The starting design is a nanobody directed at translation machinery-associated protein 16 from Malassezia.

The target sequence: MTFVLLLPDEKTHLPDLYAFHDFVTTFYLGRHDEELATLRQEQRPGRPKSKRLMELEDLQASEQQEYREGMDVPDLCNETNVALLRAWKGDPQAIPLFRFVRISSSDRDLCRVVQAGTHKQLQNA

The starting nanobody: DVQLVESGGGLVQPGGSLRLSCAYSGSTGEIYWIDWYRQAPGKERELVAGIYRSLSRGADSTNYADSVKGRFTISRDSAKNTVYLQMNSLKPEDTAVYYCNAWDYKSPRLYSYWGQGTQVTVSS

Here is the predicted structure of the unmutated complex.
């Protein structure tokens, strides 16, 4: 859900699957990079890592593993889906209306539809 | 903040060529995506071409509007912080103000910046 908020309003969708992978890795998986850099800079040599640093490193490893195995994400390559997601007010009951795909870092050419979306504007896709 | 300056526009005859430049500054290597847009009088602004740094391919990736495929080429010279749009086989329909648009990534957000535009006129 946060993915679509990261697209500048001028972009109606991402142009291809490789752009989608680069978007996910840079903006979703990398969302803690500044905090990680700060925490690593504050760490003194020879001392144990802070709890927050360990938690973020563990989270990062877990999300990278999920991405290797298959991550379900909103389809940001579909213009209609992006427009619907931007109009969404956050109601979880609306989630079945949207289109989701599974992508994986281990096979960047694979993009499997895992939820086609029941919204009437998506029914012709 | 990112600053964008377009140049290279002008008057050219049909069938001619121009090379537009978009020089960007104010960001240290975090420019993710650069697009060229154009707007003709009385028309909506439209995407012409885009280029972004693809980490998965280890190279820049490009995309084009159907109306310019095969005639226009977008490229980047990172050493000069400049993106180019080579426009060949120009037609009167290509007449427009051309704008560059850059996405600067400052985690966790993308910021969008625009240049002031450069006029391209294709006329016999």
């Amino acid at each position: 859900m946060t993915f679509v908020l990261l697209l500048p309003d001028e972009k109606t969708h991402l142009p291809d699957l490789y752009a989608f992978h680069d978007f996910v890795t840079t903006f979703y998986l990398g969302r803690h990079d500044e905090e990680l850099a700060t925490l690593r800079q504050e760490q003194r040599p020879g001392r144990p890592k802070s709890k927050r640093l360990m938690e973020l490193e563990d989270l990062q490893a877990s999300e990278q593993q999920e991405y290797r195995e298959g991550m379900d994400v909103p389809d940001l390559c579909n213009e209609t889906n992006v427009a619907l997601l931007r109009a969404w007010k956050g109601d979880p009951q609306a989630i079945p209306l949207f289109r989701f795909v599974r992508i994986s870092s281990s096979d960047r050419d694979l993009c499997r539809v895992v939820q086609a979306g029941t919204h009437k504007q998506l029914q012709n896709a | 903040d990112v600053q964008l300056v377009e140049s290279g526009g002008g008057l050219v005859q049909p069938g001619g060529s121009l090379r537009l430049s978009c020089a960007y500054s104010g960001s240290t290597g975090e420019i993710y995506w650069i697009d060229w847009y154009r707007q003709a009088p009385g028309k909506e602004r439209e995407l012409v071409a885009g280029i972004y740094r693809s980490l998965s391919r280890g190279a820049d990736s490009t995309n084009y509007a159907d109306s310019v495929k095969g005639r226009f080429t977008i490229s980047r010279d990172s050493a000069k912080n400049t993106v180019y749009l080579q426009m060949n086989s120009l037609k009167p329909e290509d007449t427009a103000v051309y704008y560059c648009n850059a996405w600067d990534y400052k985690s966790p957000r993308l910021y969008s910046y625009w240049g002031q535009g450069t006029q391209v006129t294709v006329s016999s």

We number each chain sequentially, without an antibody numbering scheme. Every structure here is predicted, and every outcome is computed from such models rather than measured.

The nanobody lies across a target loop and the helical surface beside it. In CDR1, W33 rests on the target's K11, L14, P15 and A19, while D35 forms a salt bridge with that lysine. CDR2 gathers hydrogen bonds around the target's D22, and CDR3 reaches its L7, P8, T26 and F27. Each round swaps nanobody residues in the best design so far, which we call the reference.

## Round 1: S56R

S56, in CDR2, hydrogen-bonds to the target's D22 through both backbone and side chain. With arginine here, predicted affinity falls, and no reliable pose emerges. Arginine might seem a natural partner for aspartate, but the target's R108 is also nearby and may repel it. We keep the starting design.

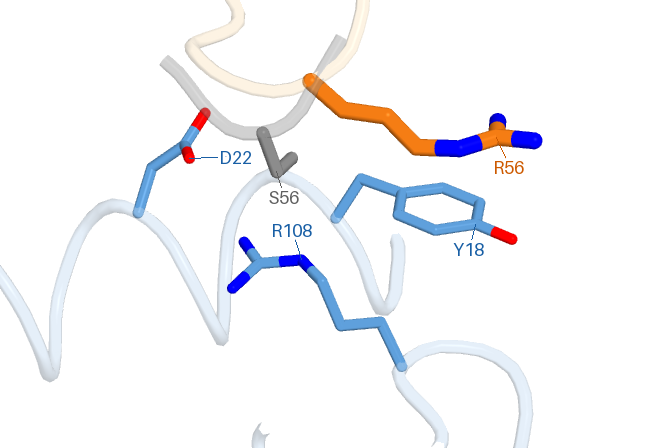
S56R near the target's Y18, D22 and R108, with the old side chain gray, the new one orange and target residues blue. Each close-up shows one of several predicted models, with close polar atoms joined by dashes; the discussion ignores those that don't recur across predictions.

## Round 2: Y52I+S56Y+P108R

In CDR2, Y52 touches the target's A19 and hydrogen-bonds to its backbone, while S56 bonds to D22. P108, in CDR3, grazes the target's L6 and R31. The combination is predicted to bind more tightly and becomes the reference.

I52 now rests on the target's P15. Y56 lies against the target's Y18, H21 and R108, hydrogen-bonding to that arginine. The nanobody's own R108 bonds to the target backbone at F27 and R31. The longer reach at 56 and 108 may help, but we cannot credit any one swap.

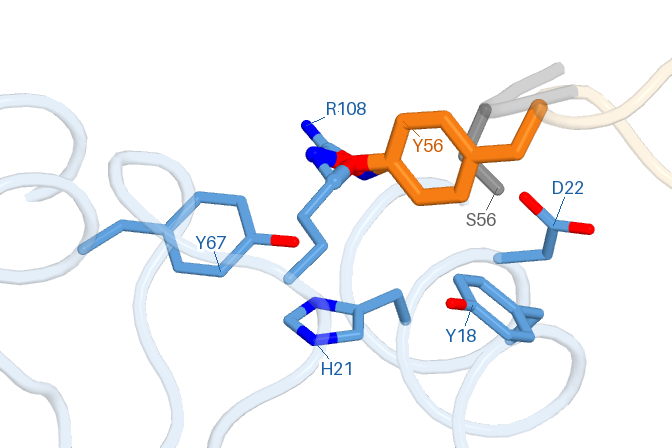
S56Y beside the target's Y18, H21, D22, Y67 and R108.

## Round 3: W33V+I52W+L55Y

W33 covers the target's L7, K11 and L14, I52 meets P15, and L55 leans on D22 with a backbone hydrogen bond. The result is a large predicted loss, with no dependable pose. Valine may leave a hollow, or the new rings may crowd CDR2. The reference stands.

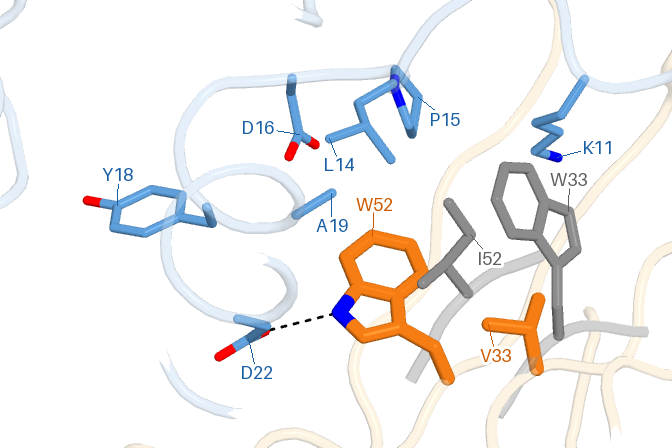
I52W and W33V near the target's K11, L14, P15, A19 and D22.

## Round 4: W33E+L55R+R57D

Again we start from W33 on the target's L7, K11 and L14 and L55 on D22, along with CDR2's R57, which lies against the target's Y18. Predicted affinity falls sharply, and the model cannot place the nanobody with confidence. Putting charges where nonpolar side chains sat is probably costly, as may be an aspartate near the target's acidic D16. None is kept.

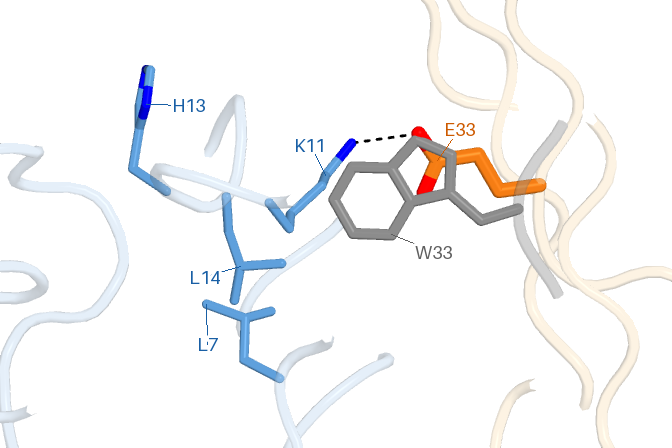
W33E among the target's L7, K11, H13 and L14.

## Round 5: S54R

S54, in CDR2, only brushes the target's D22. This swap is predicted to destabilize the complex and is dropped. The pose becomes uncertain, so no contacts explain the loss, though the site may have little room for a long side chain.

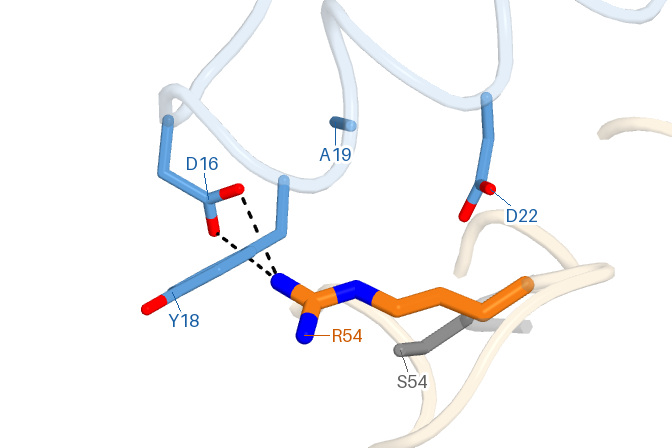
S54R near the target's D16, Y18, A19 and D22.

## Round 6: S107N

S107, in CDR3, makes glancing contact with the target's E34. Predicted affinity is essentially unchanged, and the reference stays. Asparagine touches E34 just as lightly, which suggests an edge position where either small polar residue will do.

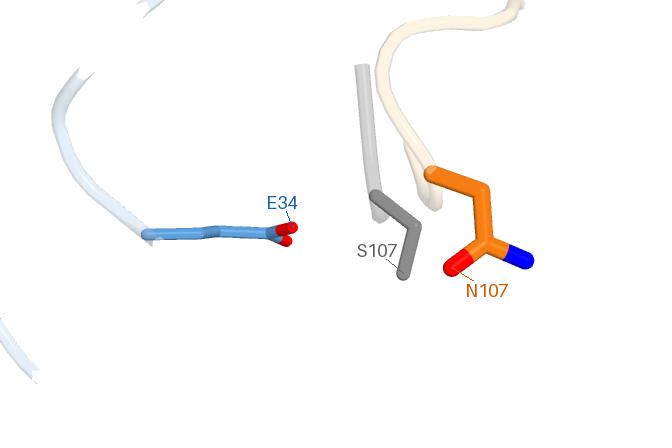
S107N beside the target's E34.

## Round 7: W103I+L110M

Both positions lie in CDR3, W103 against the target's P8 and E10, and L110 against P8 and F27. The pair brings a large predicted gain and becomes the reference.

I103 touches the target's P8 and K11, while M110 spreads across L7, P8, F23 and F27. The nanobody's Y37 and N101 gain hydrogen bonds to the target's K11, and S112 gains one to E10. Flexible methionine plausibly fills the hydrophobic patch better, and the smaller isoleucine may let polar neighbours approach, but their contributions cannot be separated.

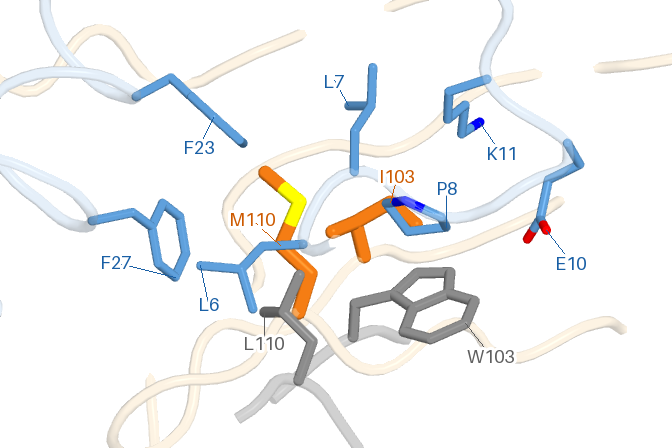
L110M and W103I with the target's L7, P8, E10, K11, F23 and F27.

## Round 8: W33F

In the current reference, W33 spans the target's L7, K11, L14 and P15. The variant is predicted to bind more weakly, so tryptophan stays.

F33 keeps only the target's K11 and L14, and the pose shifts. Some contacts appear elsewhere, but Y37 loses its bond to the target's K11 and L55 lets go of D22. With these neighbours, the smaller ring seems less able to hold the nanobody in place.

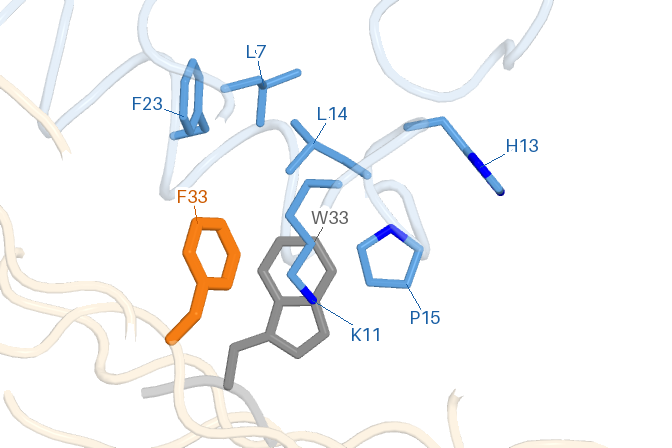
W33F amid the target's L7, K11, H13, L14, P15 and F23.

## Round 9: D104A+R108S

In CDR3, D104 has no lasting target contact, and R108 now hydrogen-bonds to the backbone of the target's T26. This design is far inferior by the score and is set aside.

A104 makes no steady contact either, and S108 merely skims the target's R31. Serine is probably too short to reach the helix backbone, although D104 could also matter by shaping its own loop.

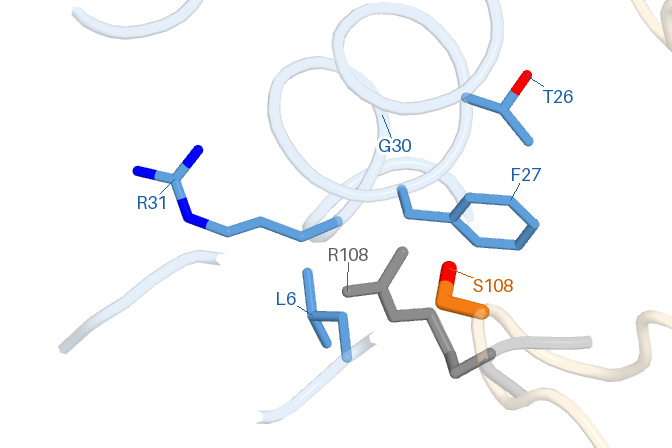
R108S near the target's L6, T26, F27, G30 and R31.

## Round 10: I52K+R108Y

I52 sits on the target's P15, and the nanobody's R108 bonds to the backbone at T26. Together the swaps are predicted to destabilize the complex severely, leaving no trustworthy pose. Lysine may suit the proline surface poorly, or tyrosine may fail to replace arginine's flexible hydrogen bonding. We keep neither.

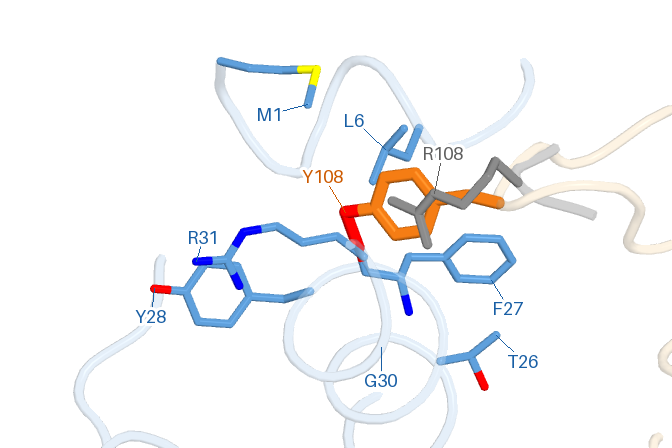
R108Y near the target's L6, T26, F27, G30 and R31.

## Round 11: S54T+N101D

S54 lightly touches the target's Y18 and D22, and N101, at the base of CDR3, hydrogen-bonds to K11. Predicted affinity drops steeply, and the reference holds. No convincing pose is found. Aspartate could pair with the target's K11 but might be repelled by the adjacent E10, and threonine's branch might crowd CDR2.

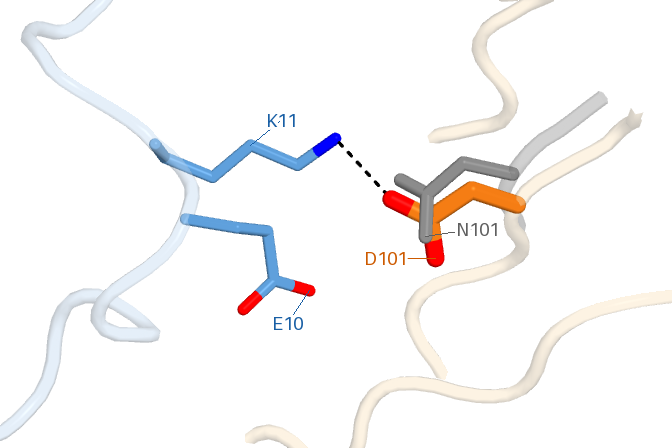
N101D beside the target's E10 and K11.

## Round 12: S54P+N101Y

We return to S54, at the edge of the target's Y18 and D22, and N101, bonded to K11. The predicted loss is again large, with the placement unresolved, and both swaps are discarded. Proline may distort CDR2, or tyrosine may be too bulky beside the target's loop.

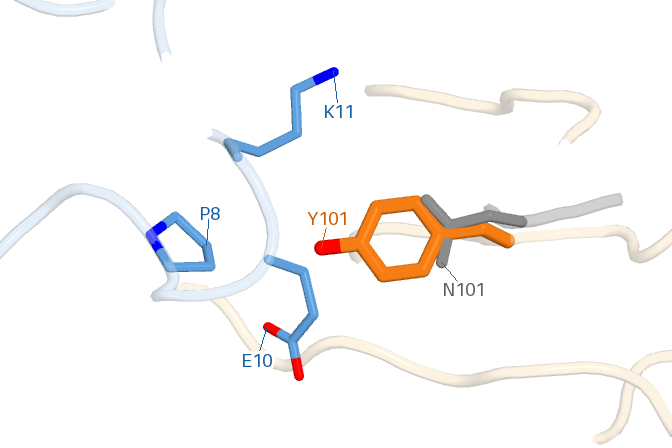
N101Y near the target's P8, E10 and K11.

## Round 13: I52Y

I52 contacts only the target's P15, and this swap restores the starting residue. Predicted affinity rises, giving us a new reference.

Y52 lies along the target's P15, D16 and A19, hydrogen-bonding to D16 and to the backbone of A19. It appears to supply both a broad surface and a polar tip. Round 2 may therefore have improved despite its isoleucine.

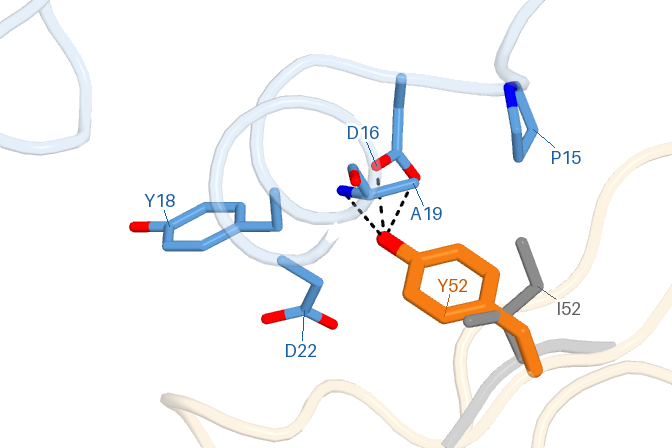
I52Y with the target's P15, D16, Y18, A19 and D22.

## Round 14: Y52F

Y52 covers the target's P15, D16 and A19, with hydrogen bonds to the latter two, and phenylalanine removes just its hydroxyl. The change is predicted to weaken binding, so tyrosine remains.

F52 still touches the target's P15 and A19, but the hydrogen bonds vanish, and the nanobody's Y32 loses hold of D22. The hydroxyl seems to be a real part of tyrosine's advantage.

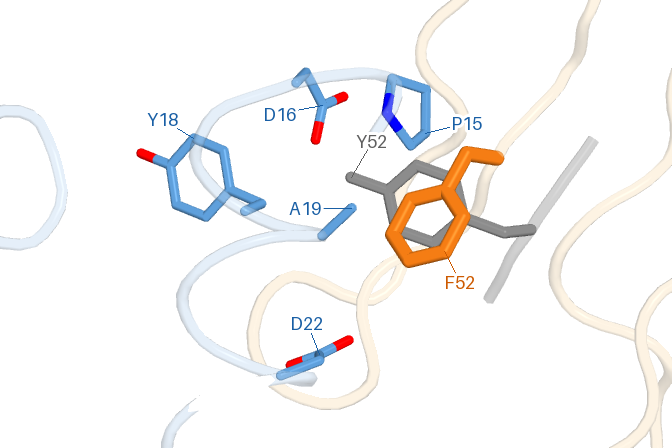
Y52F with the target's P15, D16, Y18, A19 and D22.

## Round 15: W33F

W33 still spans the target's L7, K11, L14 and P15, but position 52 now holds tyrosine. This time the swap is predicted to stabilize the complex, and it enters the reference.

F33 contacts the target's K11, L14, P15 and A19, and framework N63 settles on P15, although Y37 and N101 lose their bonds to K11. Only position 52 differs from round 8, so Y52 plausibly steadies the pose enough for the smaller ring to fit well.

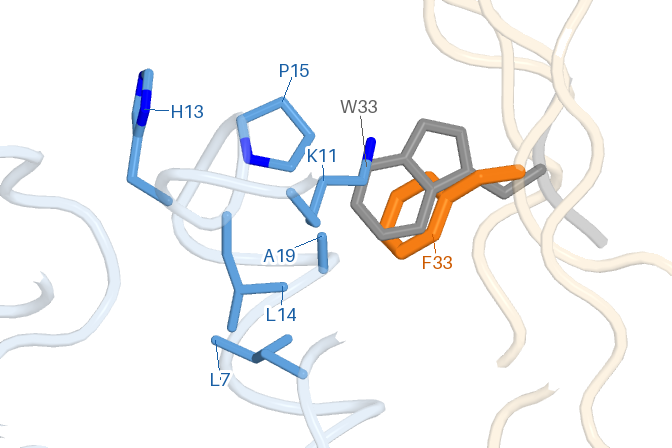
W33F amid the target's L7, K11, H13, L14, P15 and A19.

## Round 16: Y105R

Y105, in CDR3, rests on the target's F27. Arginine proves inferior by the score and is not kept. It touches both T26 and F27 of the target, while the nanobody's Y32 loses its bond to D22. An aromatic ring probably suits F27 better than a charged chain does.

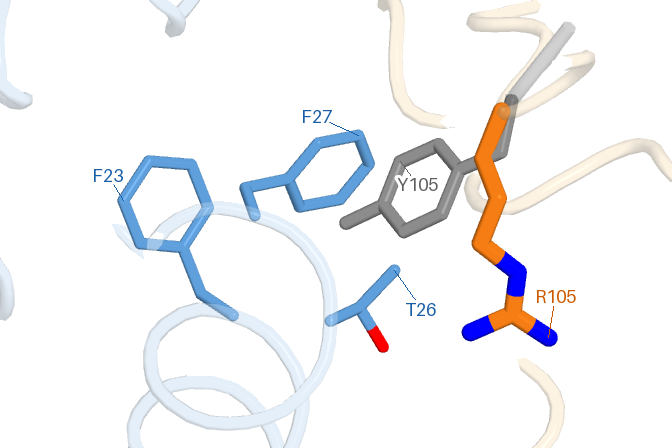
Y105R near the target's F23, T26 and F27.

## Round 17: D35L

D35, in CDR1, has the salt bridge to the target's K11 that it had at the start. The variant is predicted to bind far more weakly, with no credible pose, and aspartate stays. Leucine likely leaves the lysine enclosed in the interface without a countercharge.

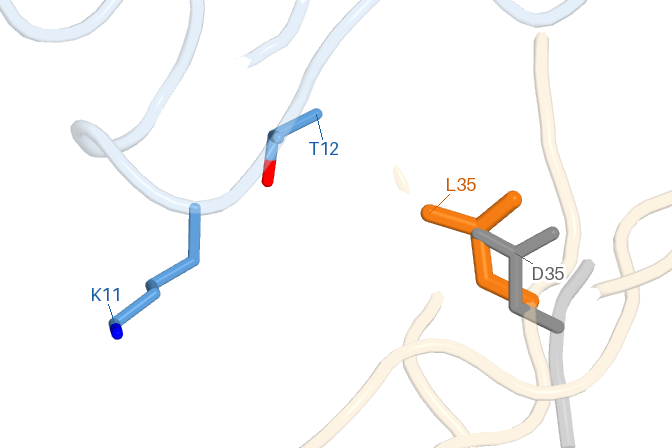
D35L beside the target's K11 and T12.

## Round 18: I31P

I31, in CDR1, makes no steady contact with the target. The prediction is about level, so the reference is unchanged. Proline also stays clear of the target, and the loop apparently tolerates its rigidity.

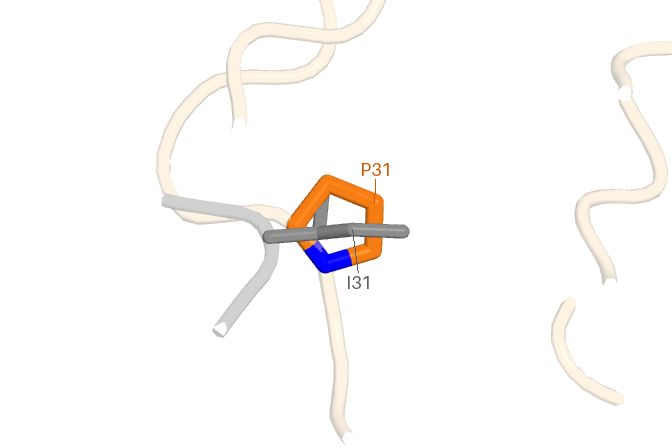
I31P, with no target residue close enough to be drawn.

## What this target wants

The best design is the round 15 reference, carrying W33F+S56Y+W103I+P108R+L110M. Its modelled interface is confident, and it is predicted to bind far more tightly than the start.

Its sequence: DVQLVESGGGLVQPGGSLRLSCAYSGSTGEIYFIDWYRQAPGKERELVAGIYRSLYRGADSTNYADSVKGRFTISRDSAKNTVYLQMNSLKPEDTAVYYCNAIDYKSRRMYSYWGQGTQVTVSS

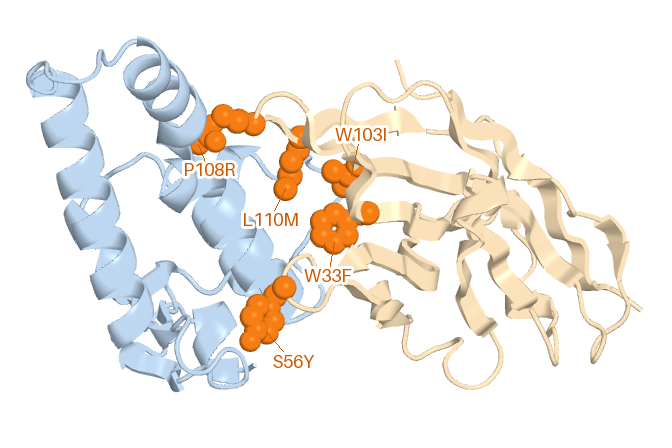
The final complex, with the target pale blue, the nanobody pale orange and side chains that differ from the start as orange spheres.

The predictions favor an aspartate at nanobody position 35 to pair with the target's K11. They favor an aromatic at 33 over the target's L14 and P15, with phenylalanine preferred when tyrosine occupies 52. That tyrosine offers its ring to P15 and A19 and its hydroxyl to nearby polar groups. On the CDR2 side, Y56 covers the target's Y18, while L55 and CDR1's Y32 hold D22.

In CDR3, the favored arrangement puts nonpolar I103 and M110 against the patch formed by the target's L7, P8, F23 and F27, an aromatic at 105 on F27, and a long hydrogen-bond donor at 108 reaching the helix backbone. Except at 105, that evidence comes from combined swaps.

The predictions argue against arginine at 54, 56 or 105, against removing the charge at 35, and against losing the hydroxyl at 52. Small, polar S54 and N101 are safest left alone, while the swaps tried at 31 and 107 make little difference. Positions 33 and 52 are best chosen together.